# Binding a Cyanovirin-N domain-containing protein from Aspergillus

The target, possibly one domain of the full protein: MIPFKQIQLLTALVAIAPSVLADCTLSLGYTRTQNPIGGGDNTYTCTASLDYGDGRMDTLDTECNHVTRDSCYNSQLQWRICVTTNSDLSDGYVDYSAEHRDFNEDGCTKDKWATISGDGATTKCTFPC

The starting design, an 85-residue minibinder: QSVAQRIRQLEEMFARLAEKYGGVLASDPELQQEFEAFYNMYQKFAKTSKGGDDDDEATLDRIELAKPRLIRRMYKKEKKLKKQQ

Predicted starting complex, target first:
Amino acid sequence: MIPFKQIQLLTALVAIAPSVLADCTLSLGYTRTQNPIGGGDNTYTCTASLDYGDGRMDTLDTECNHVTRDSCYNSQLQWRICVTTNSDLSDGYVDYSAEHRDFNEDGCTKDKWATISGDGATTKCTFPC
Amino acid sequence: QSVAQRIRQLEEMFARLAEKYGGVLASDPELQQEFEAFYNMYQKFAKTSKGGDDDDEATLDRIELAKPRLIRRMYKKEKKLKKQQ
Repeated sequence: MIPFKQIQLLTALVAIAPSVLADCTLSLGYTRTQNPIGGGDNTYTCTASLDYGDGRMDTLDTECNHVTRDSCYNSQLQWRICVTTNSDLSDGYVDYSAEHRDFNEDGCTKDKWATISGDGATTKCTFPC
Repeated sequence: QSVAQRIRQLEEMFARLAEKYGGVLASDPELQQEFEAFYNMYQKFAKTSKGGDDDDEATLDRIELAKPRLIRRMYKKEKKLKKQQ
């Protein structure tokens, strides 16, 4: 007869680790700097990055012509991650596998900022991976 | 990631989309025709691919960039049907 305590431990391990996929977070962002007196260098930097939810993180792309336009990205995941977006990351969606995430619905968050010295935006979308 | 691996991954993706959106497609014959037309175009490419020239990679890129728009239409239809329930 298997000890009752060992059966409960095995059952609890299964119950504590349900069949829920890990969540990945895709972050899309840009930062622009402005010289308010007009003569210094202006910068425009972009990032698409992926947090795998297990401590791994990757920078997928840093080309602004990819990050602020419709693009698909390679990662360590089984399928490519495709993004459809406008140029300021305020409207669009992410597709991974059969998962779909709208920038303006649950599953995505947006942050946008502007100051005299620059502006930027970040859109983050979370999906099971 | 090779062209052949990308083709296998796309085939698995189409199967997952058909499973997820099958009810939506059954309720909307025009959308079903669009899904089938897109899948047939992909199938023609997949059957004729030599597995690795620049033309094949460019075609895969176009397919992958076009796929999200079809998914978006299926997604929006699904939400509409759920609101009617």

The site combined strands and loops of the target. The binder's helix 1 lay along target loop residues Q78, W79, S97 and A98. Its helix 3 ran from target R80 and D70, across Y93, D95 and H100, to D102 and E105.

None of these binders was made or tested, so all structures and binding effects here are predictions. Each variant was built on the running best, initially the starting design, and compared with it.

## Around target W79 and R80

E64L, in the binder's helix 3, was predicted to strongly disfavor binding. E64 had rested against target R80 and formed a salt bridge with it. Leucine offers bulk but no charge, so losing that pairing was a likely cause, although the variant could not be placed reliably on the target.

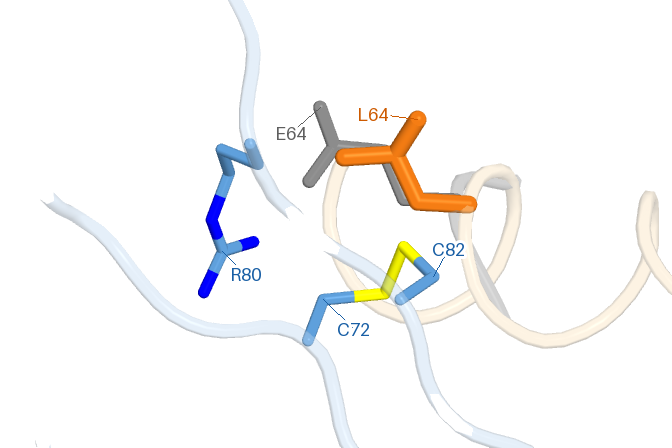
E64L near target C72, R80 and C82, with the old side chain gray, the new one orange and target residues blue. Dashes in these pictures mark polar contacts in a single prediction; the text follows the consensus of the predictions, so the two can differ.

Predicted affinity after E12M, in helix 1, was essentially unchanged. The glutamate had hydrogen-bonded to target Q78, whereas methionine only grazed Q78 and W79. That bond apparently contributed little, and the starting design was retained.

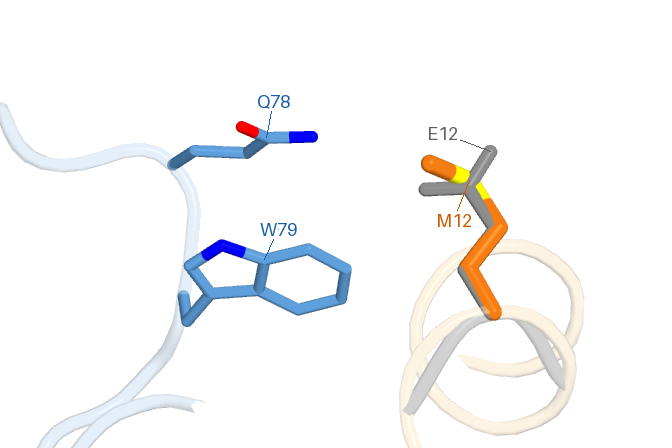
E12M beside target Q78 and W79.

The R6A/M13F/E64D/Y75F variant was a much weaker predicted binder, with no dependable docking arrangement. Alanine removed a positive charge near target R80, which might have helped. However, phenylalanine enlarged the side chain at 13 against target W79 and S97, aspartate shortened the acid reaching for R80, and Y75F removed the hydroxyl that could bond to target E105. No single swap could be blamed.

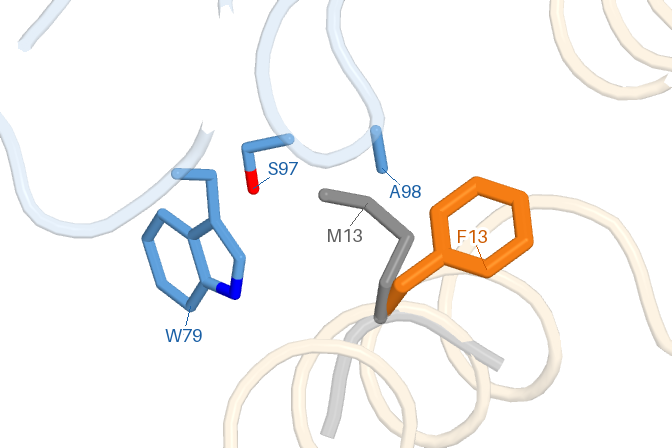
M13F near target W79, S97 and A98.

The computed outcome of E12D/D61E/R72E/K79S was a loss of binding. E61 preserved the salt bridge to target R80, but D12 lost the bond to target Q78 and S79 no longer reached target E105. Binder E72 still lay against target Y93 and H100, yet put a negative charge beside D102, formerly the arginine's partner. Poorer charge matching at this acidic end plausibly contributed.

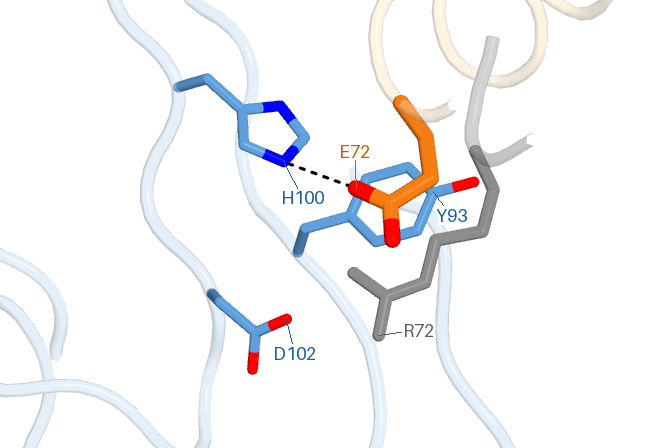
R72E among target Y93, H100 and D102.

With R16Q, modelled affinity fell sharply. The helix 1 arginine had lain against target W79, and glutamine exchanged that contact for a hydrogen bond to target S97. A long, positively charged side chain suits the electron-rich face of a tryptophan, and the new bond seemed a poor substitute.

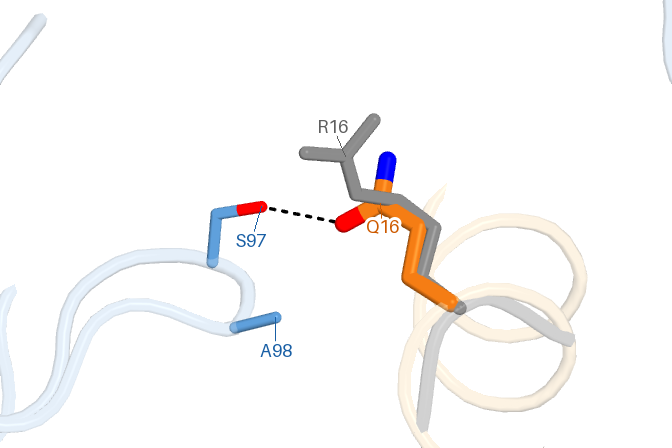
R16Q beside target S97 and A98.

## Helix 3 across the target's strands

R69H had a neutral predicted influence on binding. A salt bridge to target D70 gave way to a hydrogen bond with target Y93. Either the two were of similar value or neither mattered much, and the swap was not kept.

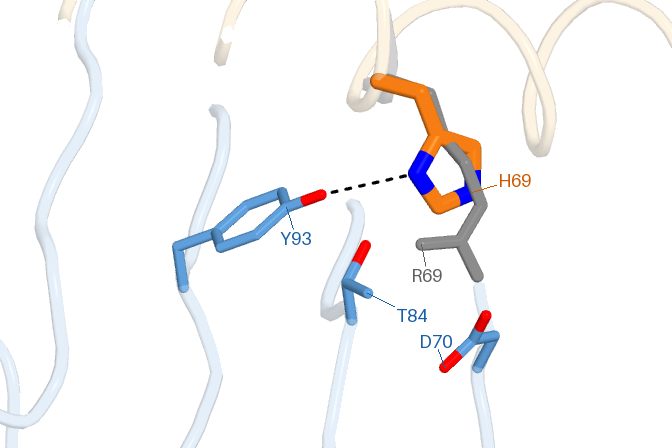
R69H near target D70, T84 and Y93.

Expected affinity after I71H improved. Isoleucine had leaned on target D95 and H100 without being able to hydrogen-bond. Histidine bonded to D95 and extended the contact to target A98 and E99, suggesting that a polar ring suited this polar patch. Binder K67 also gained a salt bridge to D95, and Q9 settled against target Q78, while L65 and R69 lost their contacts with target D70. This variant became the running best.

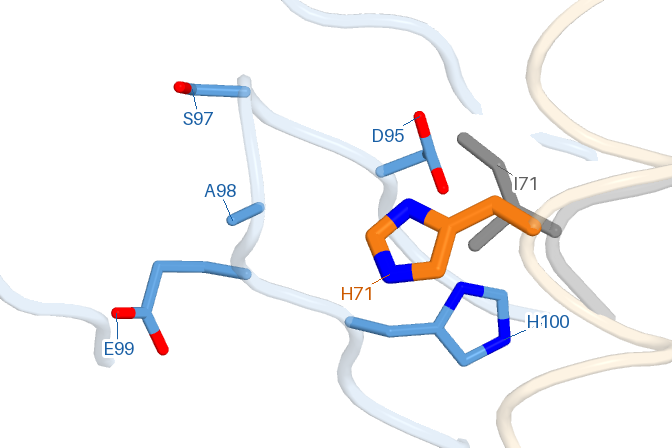
I71H among target D95, S97, A98, E99 and H100.

## Helix 1 and its neighbors on helix 3

The Q1M variant, set against the running best, was an equivalent binder in the prediction and was not adopted. Both side chains, at the binder's N-terminus, merely brushed target Q78, so there was little to gain or lose.

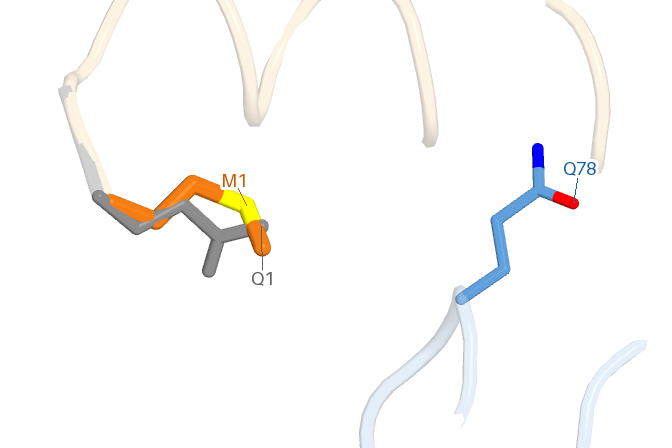
Q1M beside target Q78.

The predicted outcome of Q1H/L10I/E12G/L17M was a large loss of binding, and the complex could not be modelled with confidence. Binder Q1 and L10 had been marginal contacts, while E12 had met target Q78 and W79, and L17 had covered target A98. Glycine and branched isoleucine both favor helices less than the residues they replaced, so helix 1 itself may have suffered.

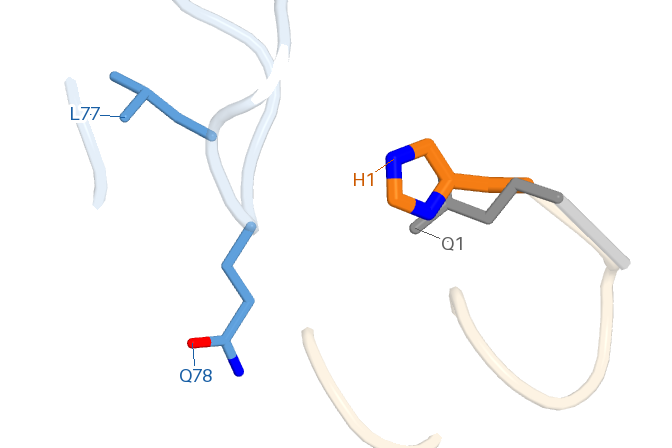
Q1H near target L77 and Q78.

With K20M/E64F/R72I/K79M, computed affinity fell steeply, leaving no trustworthy binding geometry. Binder K20 had only skimmed target A98, but E64, R72 and K79 had formed salt bridges with target R80, D102 and E105, respectively. Their hydrophobic replacements could answer none of these charges, a likely collective cause.

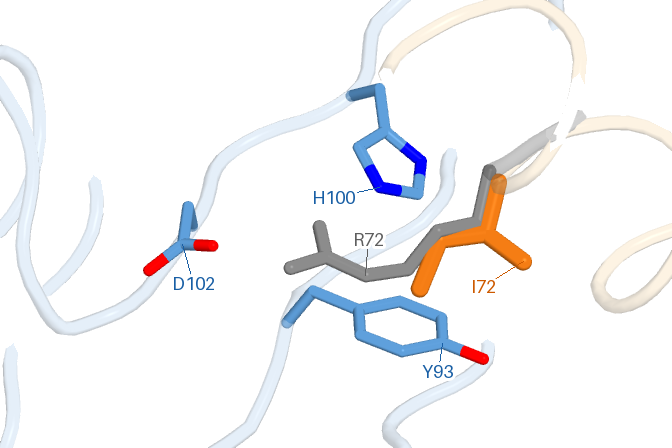
R72I near target Y93, H100 and D102.

R16K was predicted to be neutral for binding. Lysine lay against target W79 as arginine had. Together with the glutamine result, this suggested that the position wanted a long, flexible, positive side chain, and that either would serve. The running best kept R16.

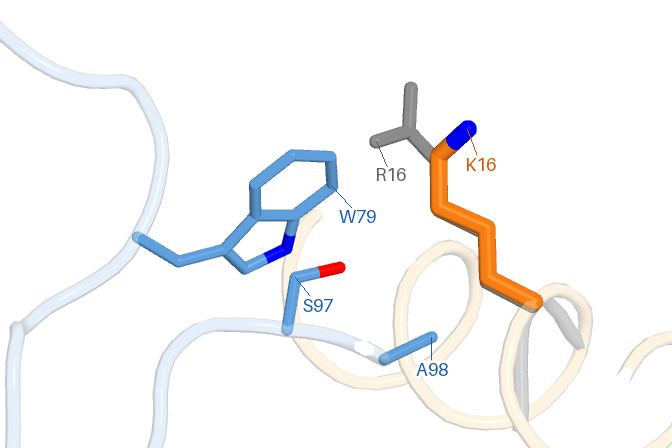
R16K near target W79, S97 and A98.

Modelled affinity after M13F/L17E/Y21M/D61W was greatly reduced, and no reliable complex emerged. Binder M13 had fitted against target W79 and S97, and L17 against A98, which Y21 had scarcely reached. The swaps put a rigid ring and a charge into this largely nonpolar contact, while D61W removed a salt bridge to target R80. Any of these could have contributed.

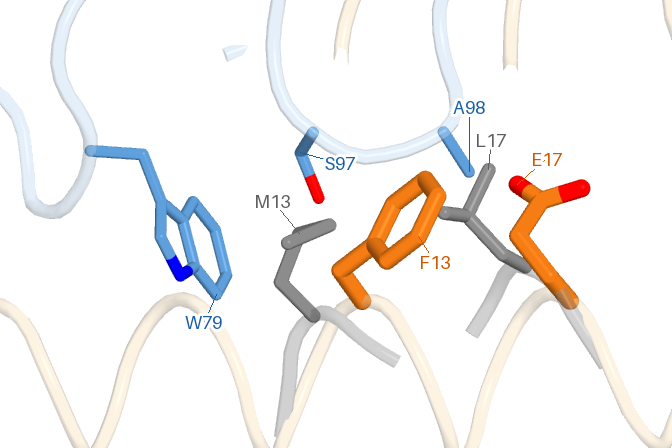
M13F and L17E near target W79, S97 and A98.

## From target R80 to H100

The E12H/R69F/R72K/Y75Q variant was predicted to be a weaker binder than the running best. H12 preserved the contacts with target Q78 and W79, and position 69 stayed peripheral. K72 still touched target Y93 and H100, but lost the hydrogen bond to H100 and the bridge to D102. Q75 bonded to the H100 backbone while giving up target E105. New bonds from binder R16 and K20 to target S97 and A98 apparently did not compensate for a looser helix 3.

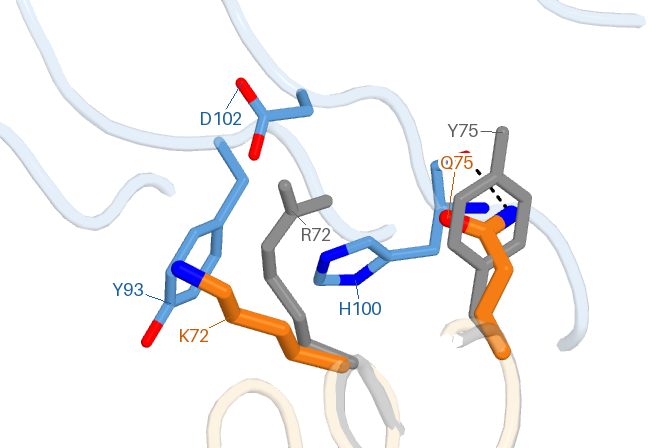
R72K and Y75Q near target Y93, H100 and D102.

The expected outcome of Y21F/E64M/L65K/K79V was a severe loss of binding, with the binder's placement left uncertain. Y21 had been only a fringe contact. E64M and K79V removed the partners of target R80 and E105, and L65K put a charge where leucine had covered target C72. The individual costs could not be separated.

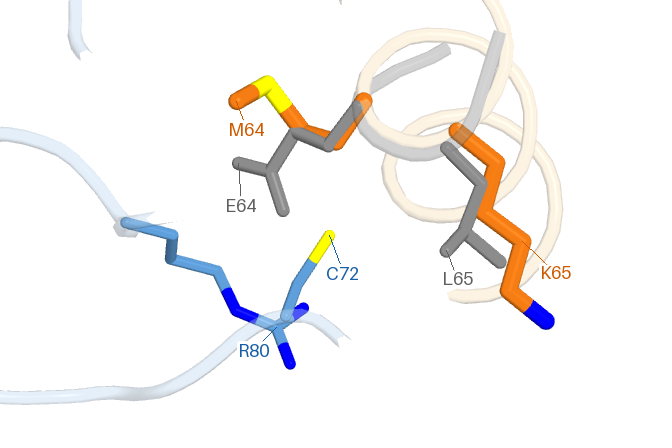
E64M and L65K near target C72 and R80.

With R16F/E64Y/H71E/R72M, predicted affinity dropped greatly, and again no credible docking was found. The swaps removed the positive charge beside target W79 and the salt bridges to target R80 and D102. They also replaced binder H71, which had bonded to target D95, with an acid likely to repel it.

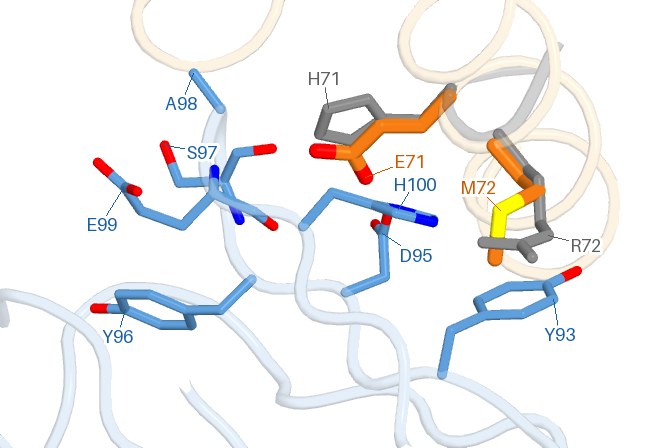
H71E and R72M near target Y93, D95, E99 and H100.

Q9N/P68N/R72H/Y75H was predicted to favor binding. Binder P68 had simply rested against target C82 and D95. Asparagine added hydrogen bonds to the backbone of target C82 and T84 and to the side chains of T84 and D95, and also touched Y93. Its amide can both donate and accept bonds, and removing a proline may have steadied helix 3.

Binder N9 bonded to both the side chain and backbone of target Q78. H72 held onto target Y93 and H100 without the D102 salt bridge, and H75 preserved the contacts with H100 and E105. Position 68 changed most visibly, but no variant isolated it, so the gain belonged to the set. All four swaps joined I71H in the running best.

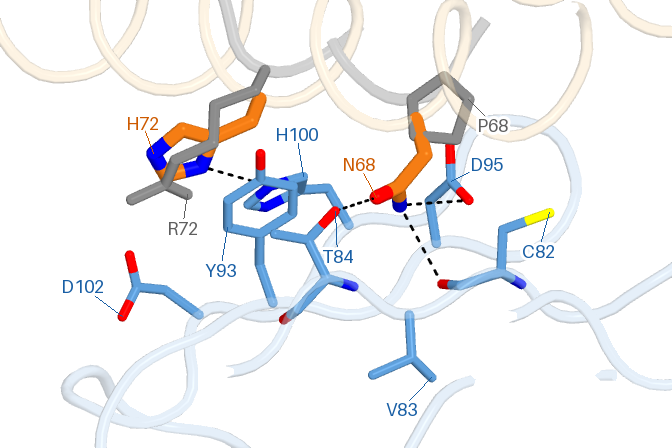
P68N and R72H near target C82, T84, Y93, D95, H100 and D102.

Computed affinity after Q1M/F38L/L65R/H71R was much reduced. M1 lost a bond to the target Q78 backbone, position 38 in helix 2 stayed off the interface, and R65 gave up leucine's snug fit against target D70, S71 and C72. R71 did form a salt bridge with target D95, but the binder shifted, and its E12 lost target Q78 and W79. The longer arginines may have displaced it, so a new salt bridge was no guarantee of a better fit.

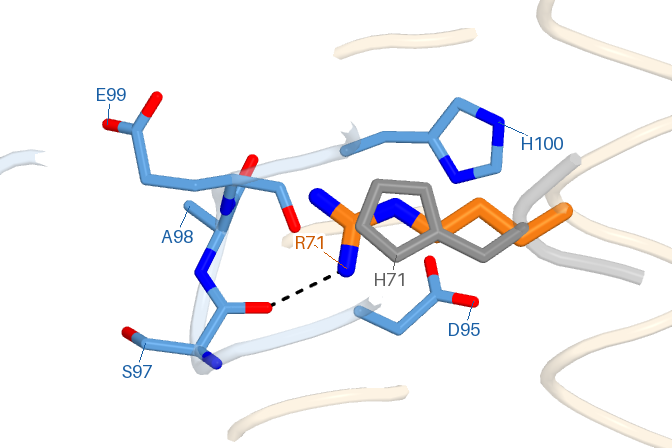
H71R among target D95, S97, A98, E99 and H100.

## The flanks of the two helices

The K76H variant was an equivalent predicted binder and was not carried forward. Neither side chain at this helix 3 position held a steady contact with the target. Binder E36 and Y39 newly touched target F4 and I7, outside the main site, without evident benefit.

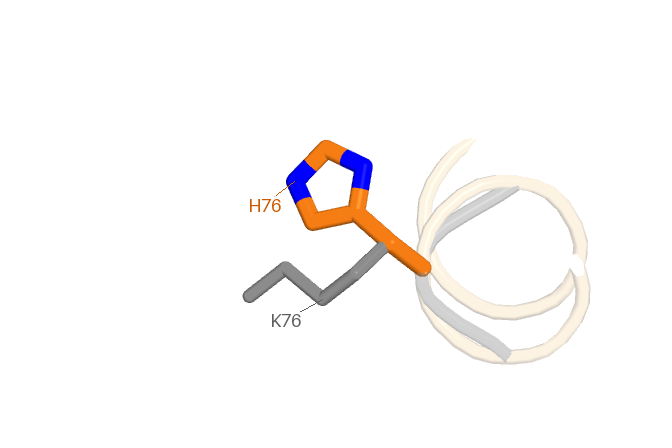
K76H, with no target residue close enough to be drawn.

The modelled outcome of R16W was a loss of binding. Tryptophan lay against target A98 instead of W79, while binder L17 lost A98 and E12 lost its bond to target Q78. The bulky, uncharged ring seemed to disturb its neighbors without replacing the arginine's role.

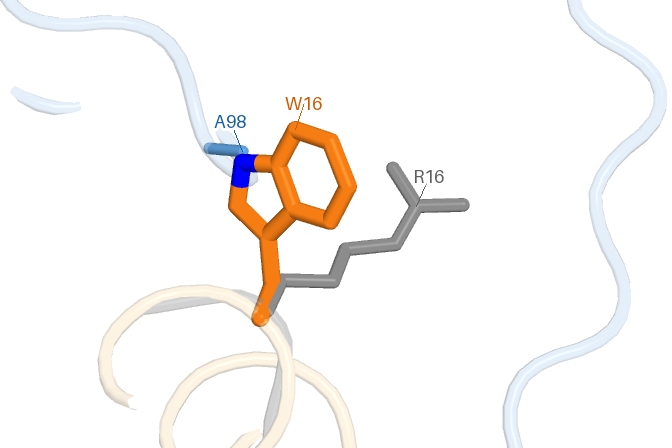
R16W beside target A98.

## What the target wanted

The overall best carried Q9N/P68N/I71H/R72H/Y75H. It was predicted to bind far better than the starting design, with a confidently modelled interface.

Its sequence: QSVAQRIRNLEEMFARLAEKYGGVLASDPELQQEFEAFYNMYQKFAKTSKGGDDDDEATLDRIELAKNRLHHRMHKKEKKLKKQQ

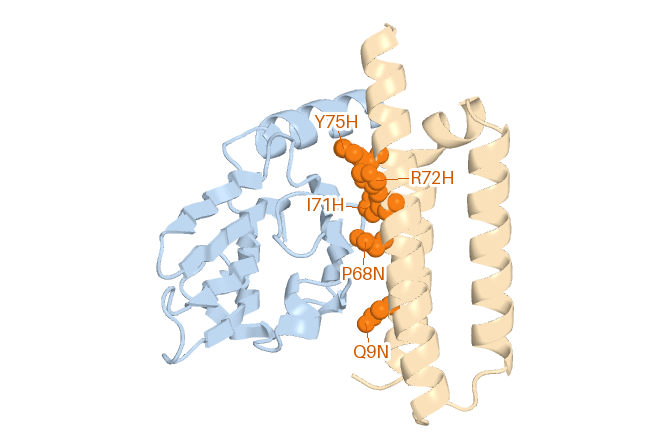
The final complex, with the target pale blue, the binder pale orange and side chains that differ from the start as orange spheres.

On helix 1, the predictions favored arginine or lysine at binder position 16, against target W79. The best design supported this with N9 bonding to target Q78, and with nonpolar M13 and L17 against target W79, S97 and A98, although these positions were never varied alone.

On helix 3, they favored glutamate at 64 facing target R80, with D61 alongside, and histidine at 71 against target D95 and H100. As a group, they also favored asparagine at 68, bonding to the target's strands, and histidines at 72 and 75, around target H100. Binder L65 covered target C72, while K67 and K79 paired with target D95 and E105. Positions 1, 12, 69 and 76 each tolerated the single swap tried, and the salt bridges to target D70 and D102 appeared dispensable.

The predictions argued against glutamine or tryptophan at binder position 16 and a hydrophobic replacement for E64. Less directly, from combined swaps, they discouraged positive charges at 65, acids at 71 or 72, and exchanging several salt bridges for hydrophobic bulk.